The target is a ribbon-helix-helix domain-containing protein from Alphaproteobacteria.

Target sequence: MSGRPVKRSLTLRGHRTSVSLEDAFWRAFREIAKEKDMPINVLAGDIDAARDPETGLASAIRVYVLGWYQSRR

Starting nanobody, numbered sequentially along the chain: DVQLVESGGGSVQAGGSLRLSCAASGRTSSLAAMAWFRQAPGKEREFVVAINLLFGTTSYADSVKGRFTISVDNAKDTVYLQMNSLKPEDTAVYYCAARKMGTRDLGVFNYWGLGTQVTVSS

This is the structural model for those sequences.
């Protein structure tokens, strides 16, 4: 089970930030980055730039992870 | 790196339909967006439609809204442009373009196809 959100460190365009993500979402996000052969910070930066301004970064990452697996299945 | 190949162009009568395809190959998992542009003789290249590959959100030029539809087949790394209710002013060379992840300027496209001709006669 994923449990509660845990603070995860990211660096977006030289700026340190953090997101609170459950372990299952964090592991899935890292797996997607690995499959894309992409640094996790680059992927997170592109998500941050593309997200709805009303949606926080953690929520955008969860939605991205969900959408990734839905489109692959 | 990434190569883009358009197909599906041709000639149709006004009111007709065409479906363009853009097949991407190479490091396609690094792409953040794909788009269609067009250029009519004697005019500047103009934006037609884009799709964000992270969330599937689309943006259409006003001139094509309601007539053109972009879609993606992730299994084939292919983007389609369904063009309905075609008008003579849609006559142009249509280009597929793609932006890689990490690109700072979201108006910049790193990869371009060679284009496919669409001709709409009245």
């Amino acid at each position: 089970m994923s449990g509660r959100p845990v603070k995860r460190s990211l660096t977006l365009r030289g700026h340190r930030t953090s997101v609170s993500l459950e372990d299952a979402f964090w592991r899935a996000f890292r797996e997607i980055a690995k499959e894309k052969d992409m640094p996790i910070n680059v992927l997170a930066g592109d998500i941050d730039a593309a997200r709805d301004p009303e949606t926080g970064l953690a929520s955008a990452i969860r939605v991205y992870v969900l959408g990734w697996y839905q489109s692959r299945r | 790196d990434v190569q883009l190949v358009e197909s599906g162009g041709g000639s149709v009568q006004a009111g007709g339909s065409l479906r363009l395809s853009c097949a991407a190959s190479g490091r396609t998992s690094s792409l953040a967006a794909m788009a269609w542009f067009r250029q009519a003789p004697g005019k500047e290249r103009e934006f037609v439609v884009a799709i964000n590959l992270l969330f599937g959100t689309t943006s259409y030029a006003d001139s094509v809204k309601g007539r053109f539809t972009i879609s993606v087949d992730n299994a084939k790394d292919t983007v389609y442009l369904q063009m309905n209710s075609l008008k003579p002013e849609d006559t142009a060379v249509y280009y597929c373009a793609a932006r890689k992840m990490g690109t700072r300027d979201l108006g910049v496209f790193n990869y371009w196809g060679l284009g496919t001709q669409v001709t709409v006669s009245s």

All structures and binding effects described here are computational predictions, not experimental measurements.

The first step, R27Y+N52F+F55I, makes the nanobody far less likely to bind, by the model, and the starting design remains the reference. In that design, binder F55 in CDR2 lies against a nonpolar patch of target I47, A50, A60, V63 and Y64. Binder R27 in CDR1 only grazes target D37, as binder N52 in CDR2 does target A50. The variant has no reliable bound pose, so the damage cannot be traced to any one replacement.

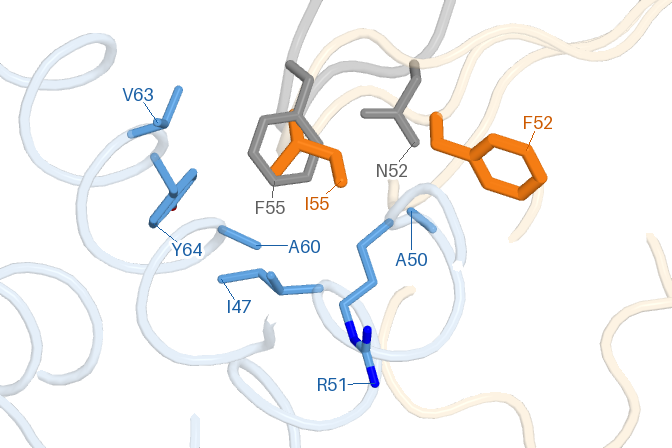
F55I and N52F near target I47, A50, A60 and Y64, with old side chains in gray, new ones in orange and target residues in blue. Here and below, any dashes link polar atoms that lie close in one sampled model; the description keeps to bonds found in a majority of the models.

S29T+M101Q is predicted to impair binding severely. Binder S29 in CDR1 rests against target K36 and hydrogen bonds with it, while binder M101 in CDR3 packs against target M38, L43 and D46. The variant cannot be placed with confidence. A polar amide may be a poor substitute for methionine on this partly hydrophobic surface, although the branched threonine could also contribute.

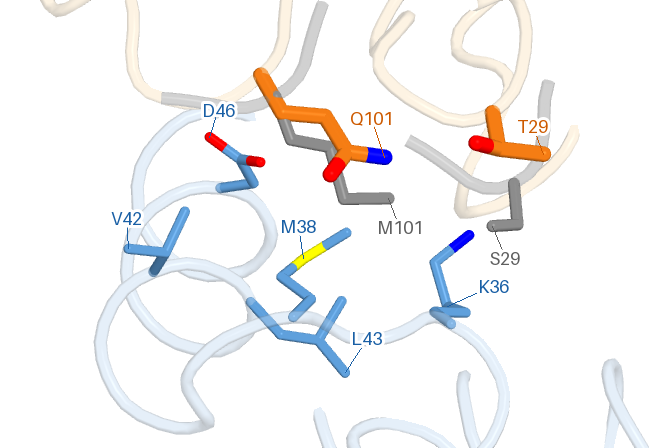
M101Q and S29T beside target K36, M38, L43 and D46.

With S29Q+F55M+T103S, the modelled interaction gets stronger, and this design becomes the reference. In CDR3, binder S103 makes a backbone hydrogen bond to target R13, where threonine had no steady contact. Binder Q29 keeps the packing and backbone hydrogen bond to target K36, but lacks serine's additional bond to that residue's backbone. Binder M55 still covers target I47, A50 and A60 while giving up V63 and Y64, and neighboring binder L54 now reaches target L43. The new contacts may outweigh those lost, but the credit belongs to the three replacements together.

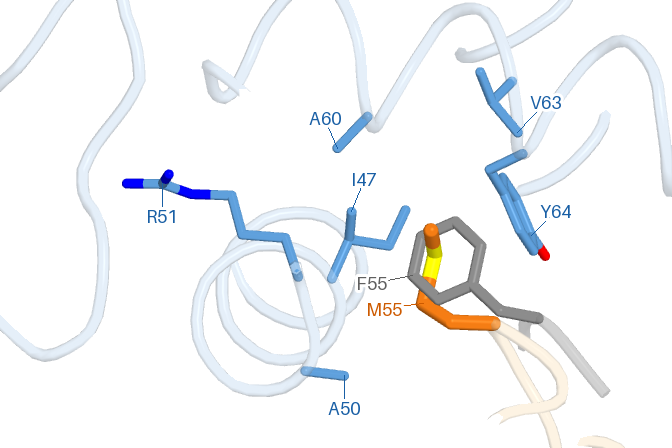
F55M among target I47, A50, A60, V63 and Y64.

G102K+S103N is expected to reduce affinity sharply. In the reference, these adjacent CDR3 residues form backbone hydrogen bonds, binder G102 to target D46 and binder S103 to target R13. No convincing complex emerges for the variant. Lysine might seem a good partner for the acidic D46, but a bond made through the backbone depends on close approach, which a long side chain could obstruct.

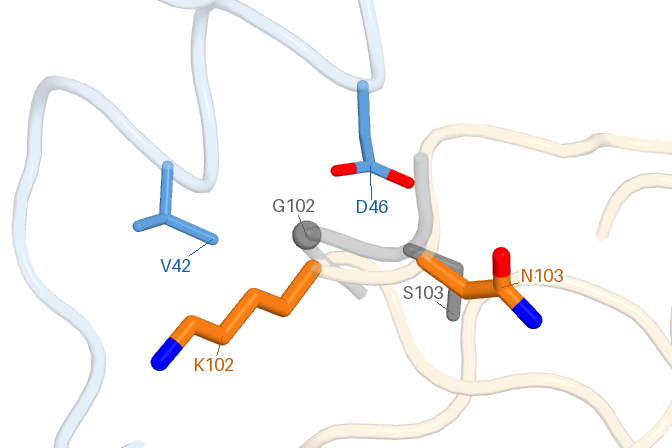
G102K and S103N placed on the reference pose, with target V42 and D46.

A33K+R104E is predicted to improve binding and is carried forward. Binder position 33 in CDR1 has no steady target contact before or after, and position 104 in CDR3 loses only a glancing contact with target R13. The gain appears elsewhere, as binder R99 in CDR3 forms a salt bridge with target D46. Removing a positive charge near R13 may relieve repulsion, or the new charges may reposition the loop. Either explanation is an inference, and neither replacement is tested alone.

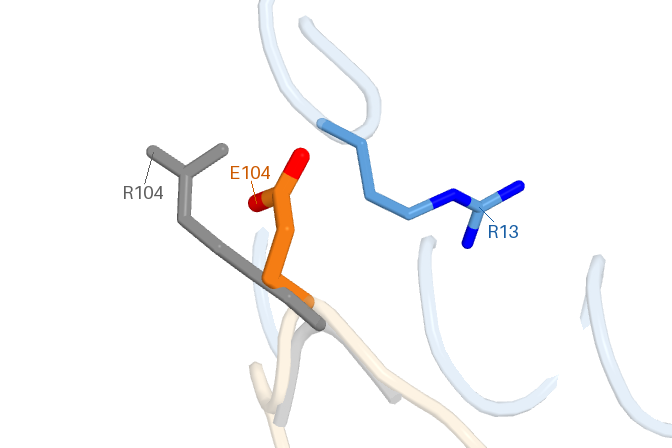
R104E near target R13.

After R99Q+G102T, the design is much less likely to bind, by the model. Both binder positions engage target D46 in the reference, R99 through its salt bridge and G102 through the backbone. Glutamine removes the charge, and threonine adds a branched side chain where there was none. The variant has no dependable pose, plausibly because both ways of holding D46 are disturbed at once.

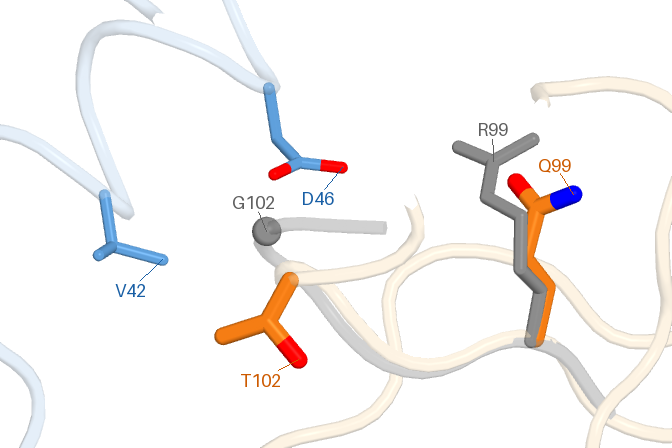
R99Q and G102T placed on the reference pose, with target V42 and D46.

The next step, S30Y+L54F+M101T, makes the modelled interaction far weaker. In the reference, binder L54 packs against target L43, D46 and Y64, and binder M101 spans target K36, M38, L43 and D46. Binder S30 in CDR1 just brushes target M38. With no credible pose to inspect, one can only suggest that threonine is too short to replace methionine, or that the new aromatic rings crowd the interface.

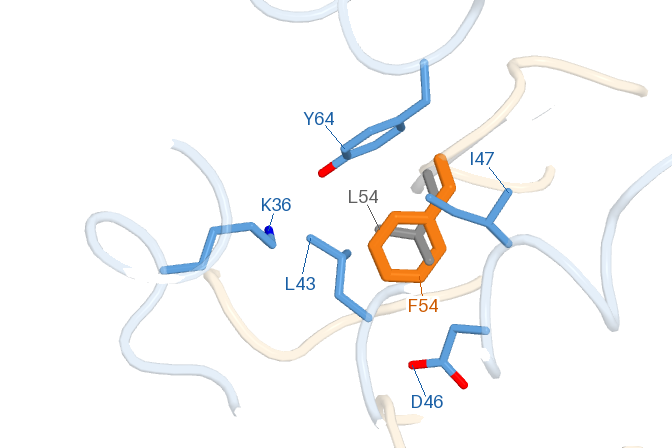
L54F among target K36, L43, D46, I47 and Y64.

T57N on its own is expected to enhance affinity, and the variant becomes the reference. Threonine at this CDR2 position has no steady target contact, whereas asparagine lightly touches target A50. In another loop, binder R27 forms a salt bridge with target D37. The gain can be assigned to this one replacement, but its slight local contact hardly explains it. A small shift in how the nanobody sits may let the distant charges pair.

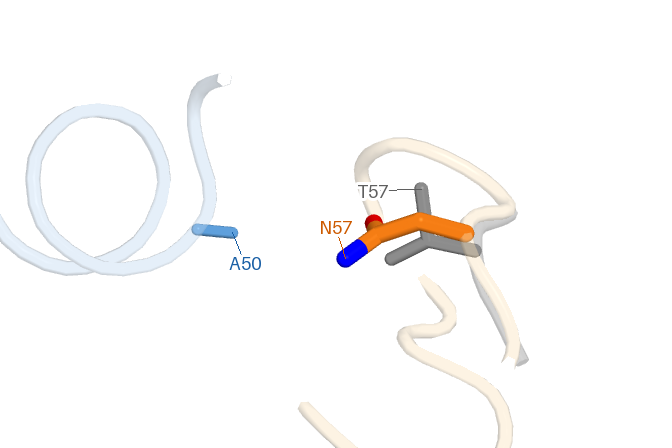
T57N beside target A50.

G102S is predicted to impair binding greatly. The backbone hydrogen bond from binder G102 to target D46 gives way to a model with no trustworthy pose. Serine is a small addition and is the only change here, which suggests that the position has almost no room for a side chain, or needs a backbone conformation that glycine adopts most easily.

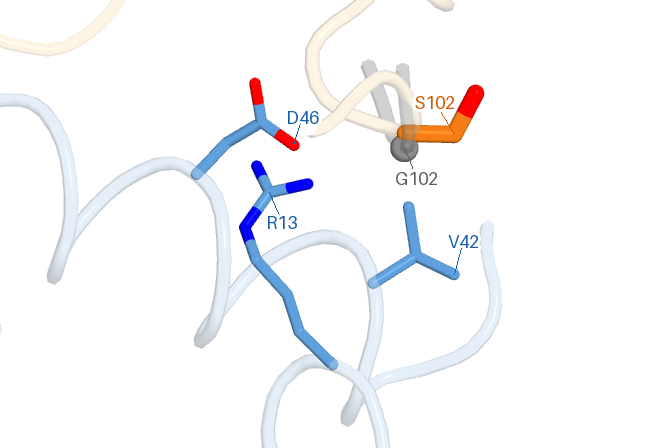
G102S placed on the reference pose, with target R13, V42 and D46.

Q29S+L54I+G107D is expected to reduce affinity substantially. The complex can still be modelled, so the losses are visible. In the reference, binder Q29 packs against target K36 and hydrogen bonds to it through both backbone and side chain, but serine keeps only the backbone bond. Binder I54 retains leucine's contacts with target D46, I47 and Y64 but misses L43, perhaps because it branches closer to the backbone. Position 107 in CDR3 has no steady contact in either form. Thinner packing is a likely cause, though an indirect effect of the new aspartate remains possible.

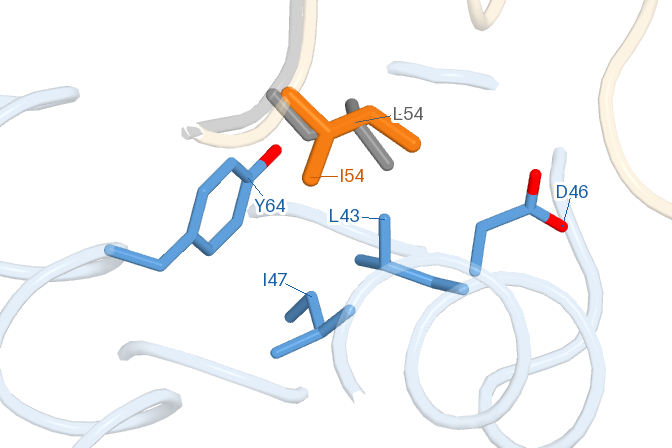
L54I among target L43, D46, I47 and Y64.

With G102L, the modelled interaction gets much weaker. Where binder G102 hydrogen bonds to target D46, the leucine variant finds no secure placement. A hydrophobic side chain rescues the position no better than polar serine, which points to space or backbone geometry as the constraint.

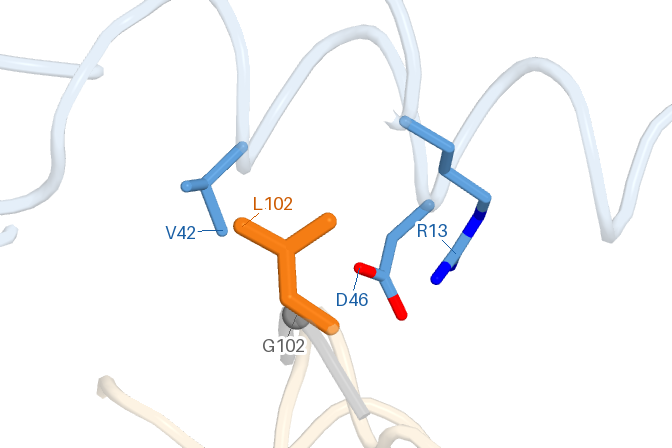
G102L placed on the reference pose, with target R13, V42 and D46.

N52W leaves the nanobody far less likely to bind, by the model. Binder N52 makes only marginal contact with target A50, yet this single replacement is enough to lose a well-defined pose. The large indole ring may collide with the target or distort the CDR2 loop that presents binder L54 and M55. A residue with little contact is therefore not necessarily free to change.

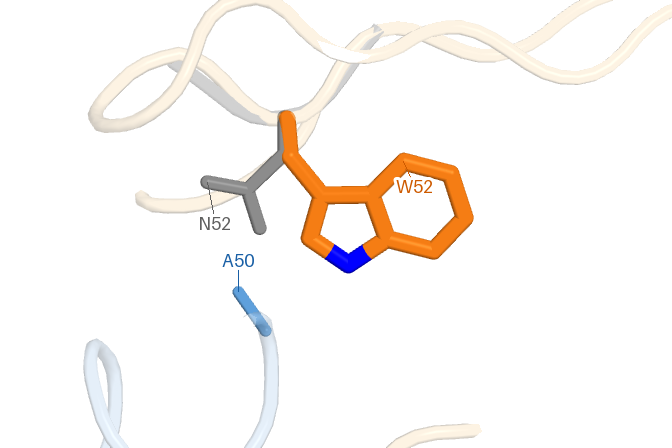
N52W placed on the reference pose, beside target A50.

For L54R+N57M+S103D, a large reduction in affinity is expected. In the reference, binder L54 sits against target L43, D46, I47 and Y64, binder N57 skims target A50, and binder S103 bonds through its backbone to target R13. Arginine near D46 and aspartate near R13 look complementary, yet the model settles on no reliable complex. Burying a charge in leucine's largely nonpolar site could be costly, although the three effects cannot be separated.

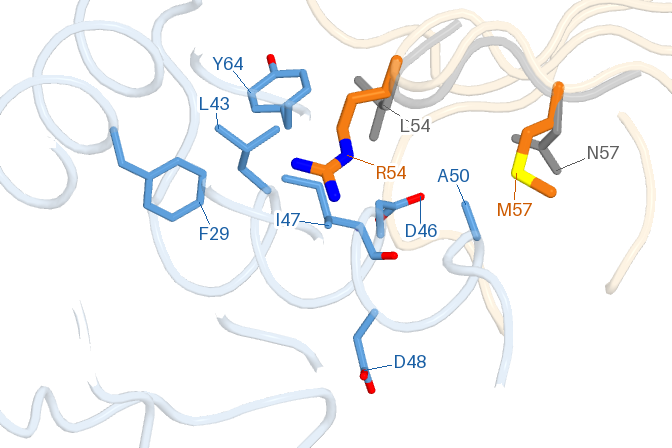
L54R and N57M placed on the reference pose, with target L43, D46, I47, A50 and Y64.

G102F is predicted to impair binding heavily. Phenylalanine offers a broad surface for packing, but the variant yields no convincing pose in place of the one in which binder G102 bonds to target D46. Small polar, aliphatic and aromatic side chains have each been tried alone here with the same result, consistent with a need for glycine itself.

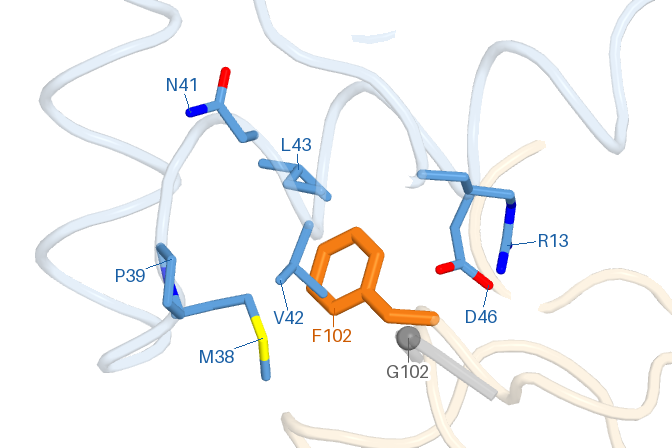
G102F placed on the reference pose, with target R13, M38, V42, L43 and D46.

Under N57S+R99I+L106Q, the modelled interaction gets far weaker, and the variant's placement is uncertain. Isoleucine cannot reproduce the salt bridge from binder R99 to target D46. The other replacements alter light contacts, those of binder N57 with target A50 and of binder L106 in CDR3 with target R13 and A49. Loss of the charge pair is a reasonable suspect, but the earlier gain from T57N shows that position 57 can matter too.

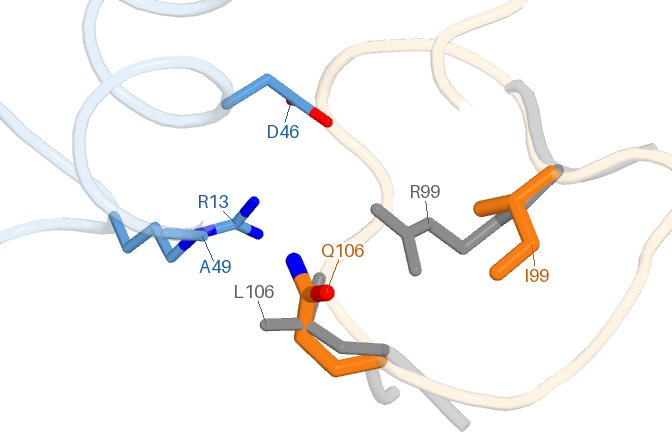
L106Q and R99I placed on the reference pose, with target R13, D46 and A49.

N52S+S103N is expected to reduce affinity greatly. Binder S52 keeps the faint contact with target A50, and binder N57 gains a hydrogen bond to that residue's backbone. However, binder N103 no longer holds target R13. In CDR1, R27 loses its salt bridge with target D37, and Q29 loses its packing and side-chain hydrogen bond with target K36. The nanobody appears to shift, gaining a bond at CDR2 at the expense of the other loops.

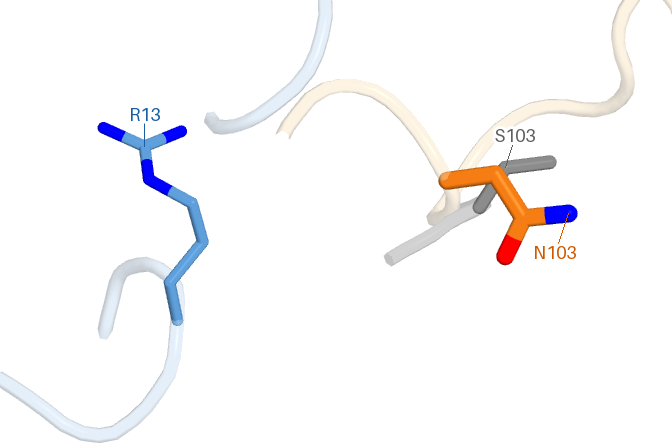
S103N near target R13.

The best design overall is the reference established by T57N, which carries S29Q+A33K+F55M+T57N+T103S+R104E. It has a confidently modelled interface and is predicted to bind far better than the starting nanobody.

Final sequence: DVQLVESGGGSVQAGGSLRLSCAASGRTQSLAKMAWFRQAPGKEREFVVAINLLMGNTSYADSVKGRFTISVDNAKDTVYLQMNSLKPEDTAVYYCAARKMGSEDLGVFNYWGLGTQVTVSS

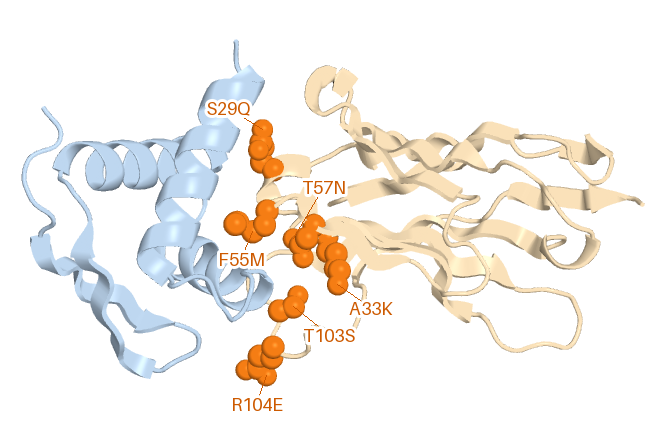
The whole final complex, with the target in pale blue, the binder in pale orange and side chains that differ from the start as orange spheres.

For this target, the predictions favor a nonpolar core of contacts supported by well-placed polar ones. Binder L54 and M55 cover the helical surface formed by target L43, I47, A50, A60 and Y64, while the long, flexible M101 lies across target K36, M38 and L43. Target D46 is central, receiving packing from binder L54 and M101, a salt bridge from R99 and a backbone hydrogen bond from G102. Around this core, the favored design has arginine at binder position 27 for target D37, glutamine at 29 for target K36, and a small serine at 103 whose backbone meets target R13. It also keeps asparagine at 52 and 57, and the K33 and E104 pair, whose benefit seems indirect.

The clearest things to avoid, by the model, are a side chain at binder position 102 and the bulk of tryptophan at 52, since single replacements isolate both. The combined steps also argue, less directly, against removing the charge at 99, putting a shorter or polar residue at 101, or exchanging L54 for an aromatic, charged or β-branched residue.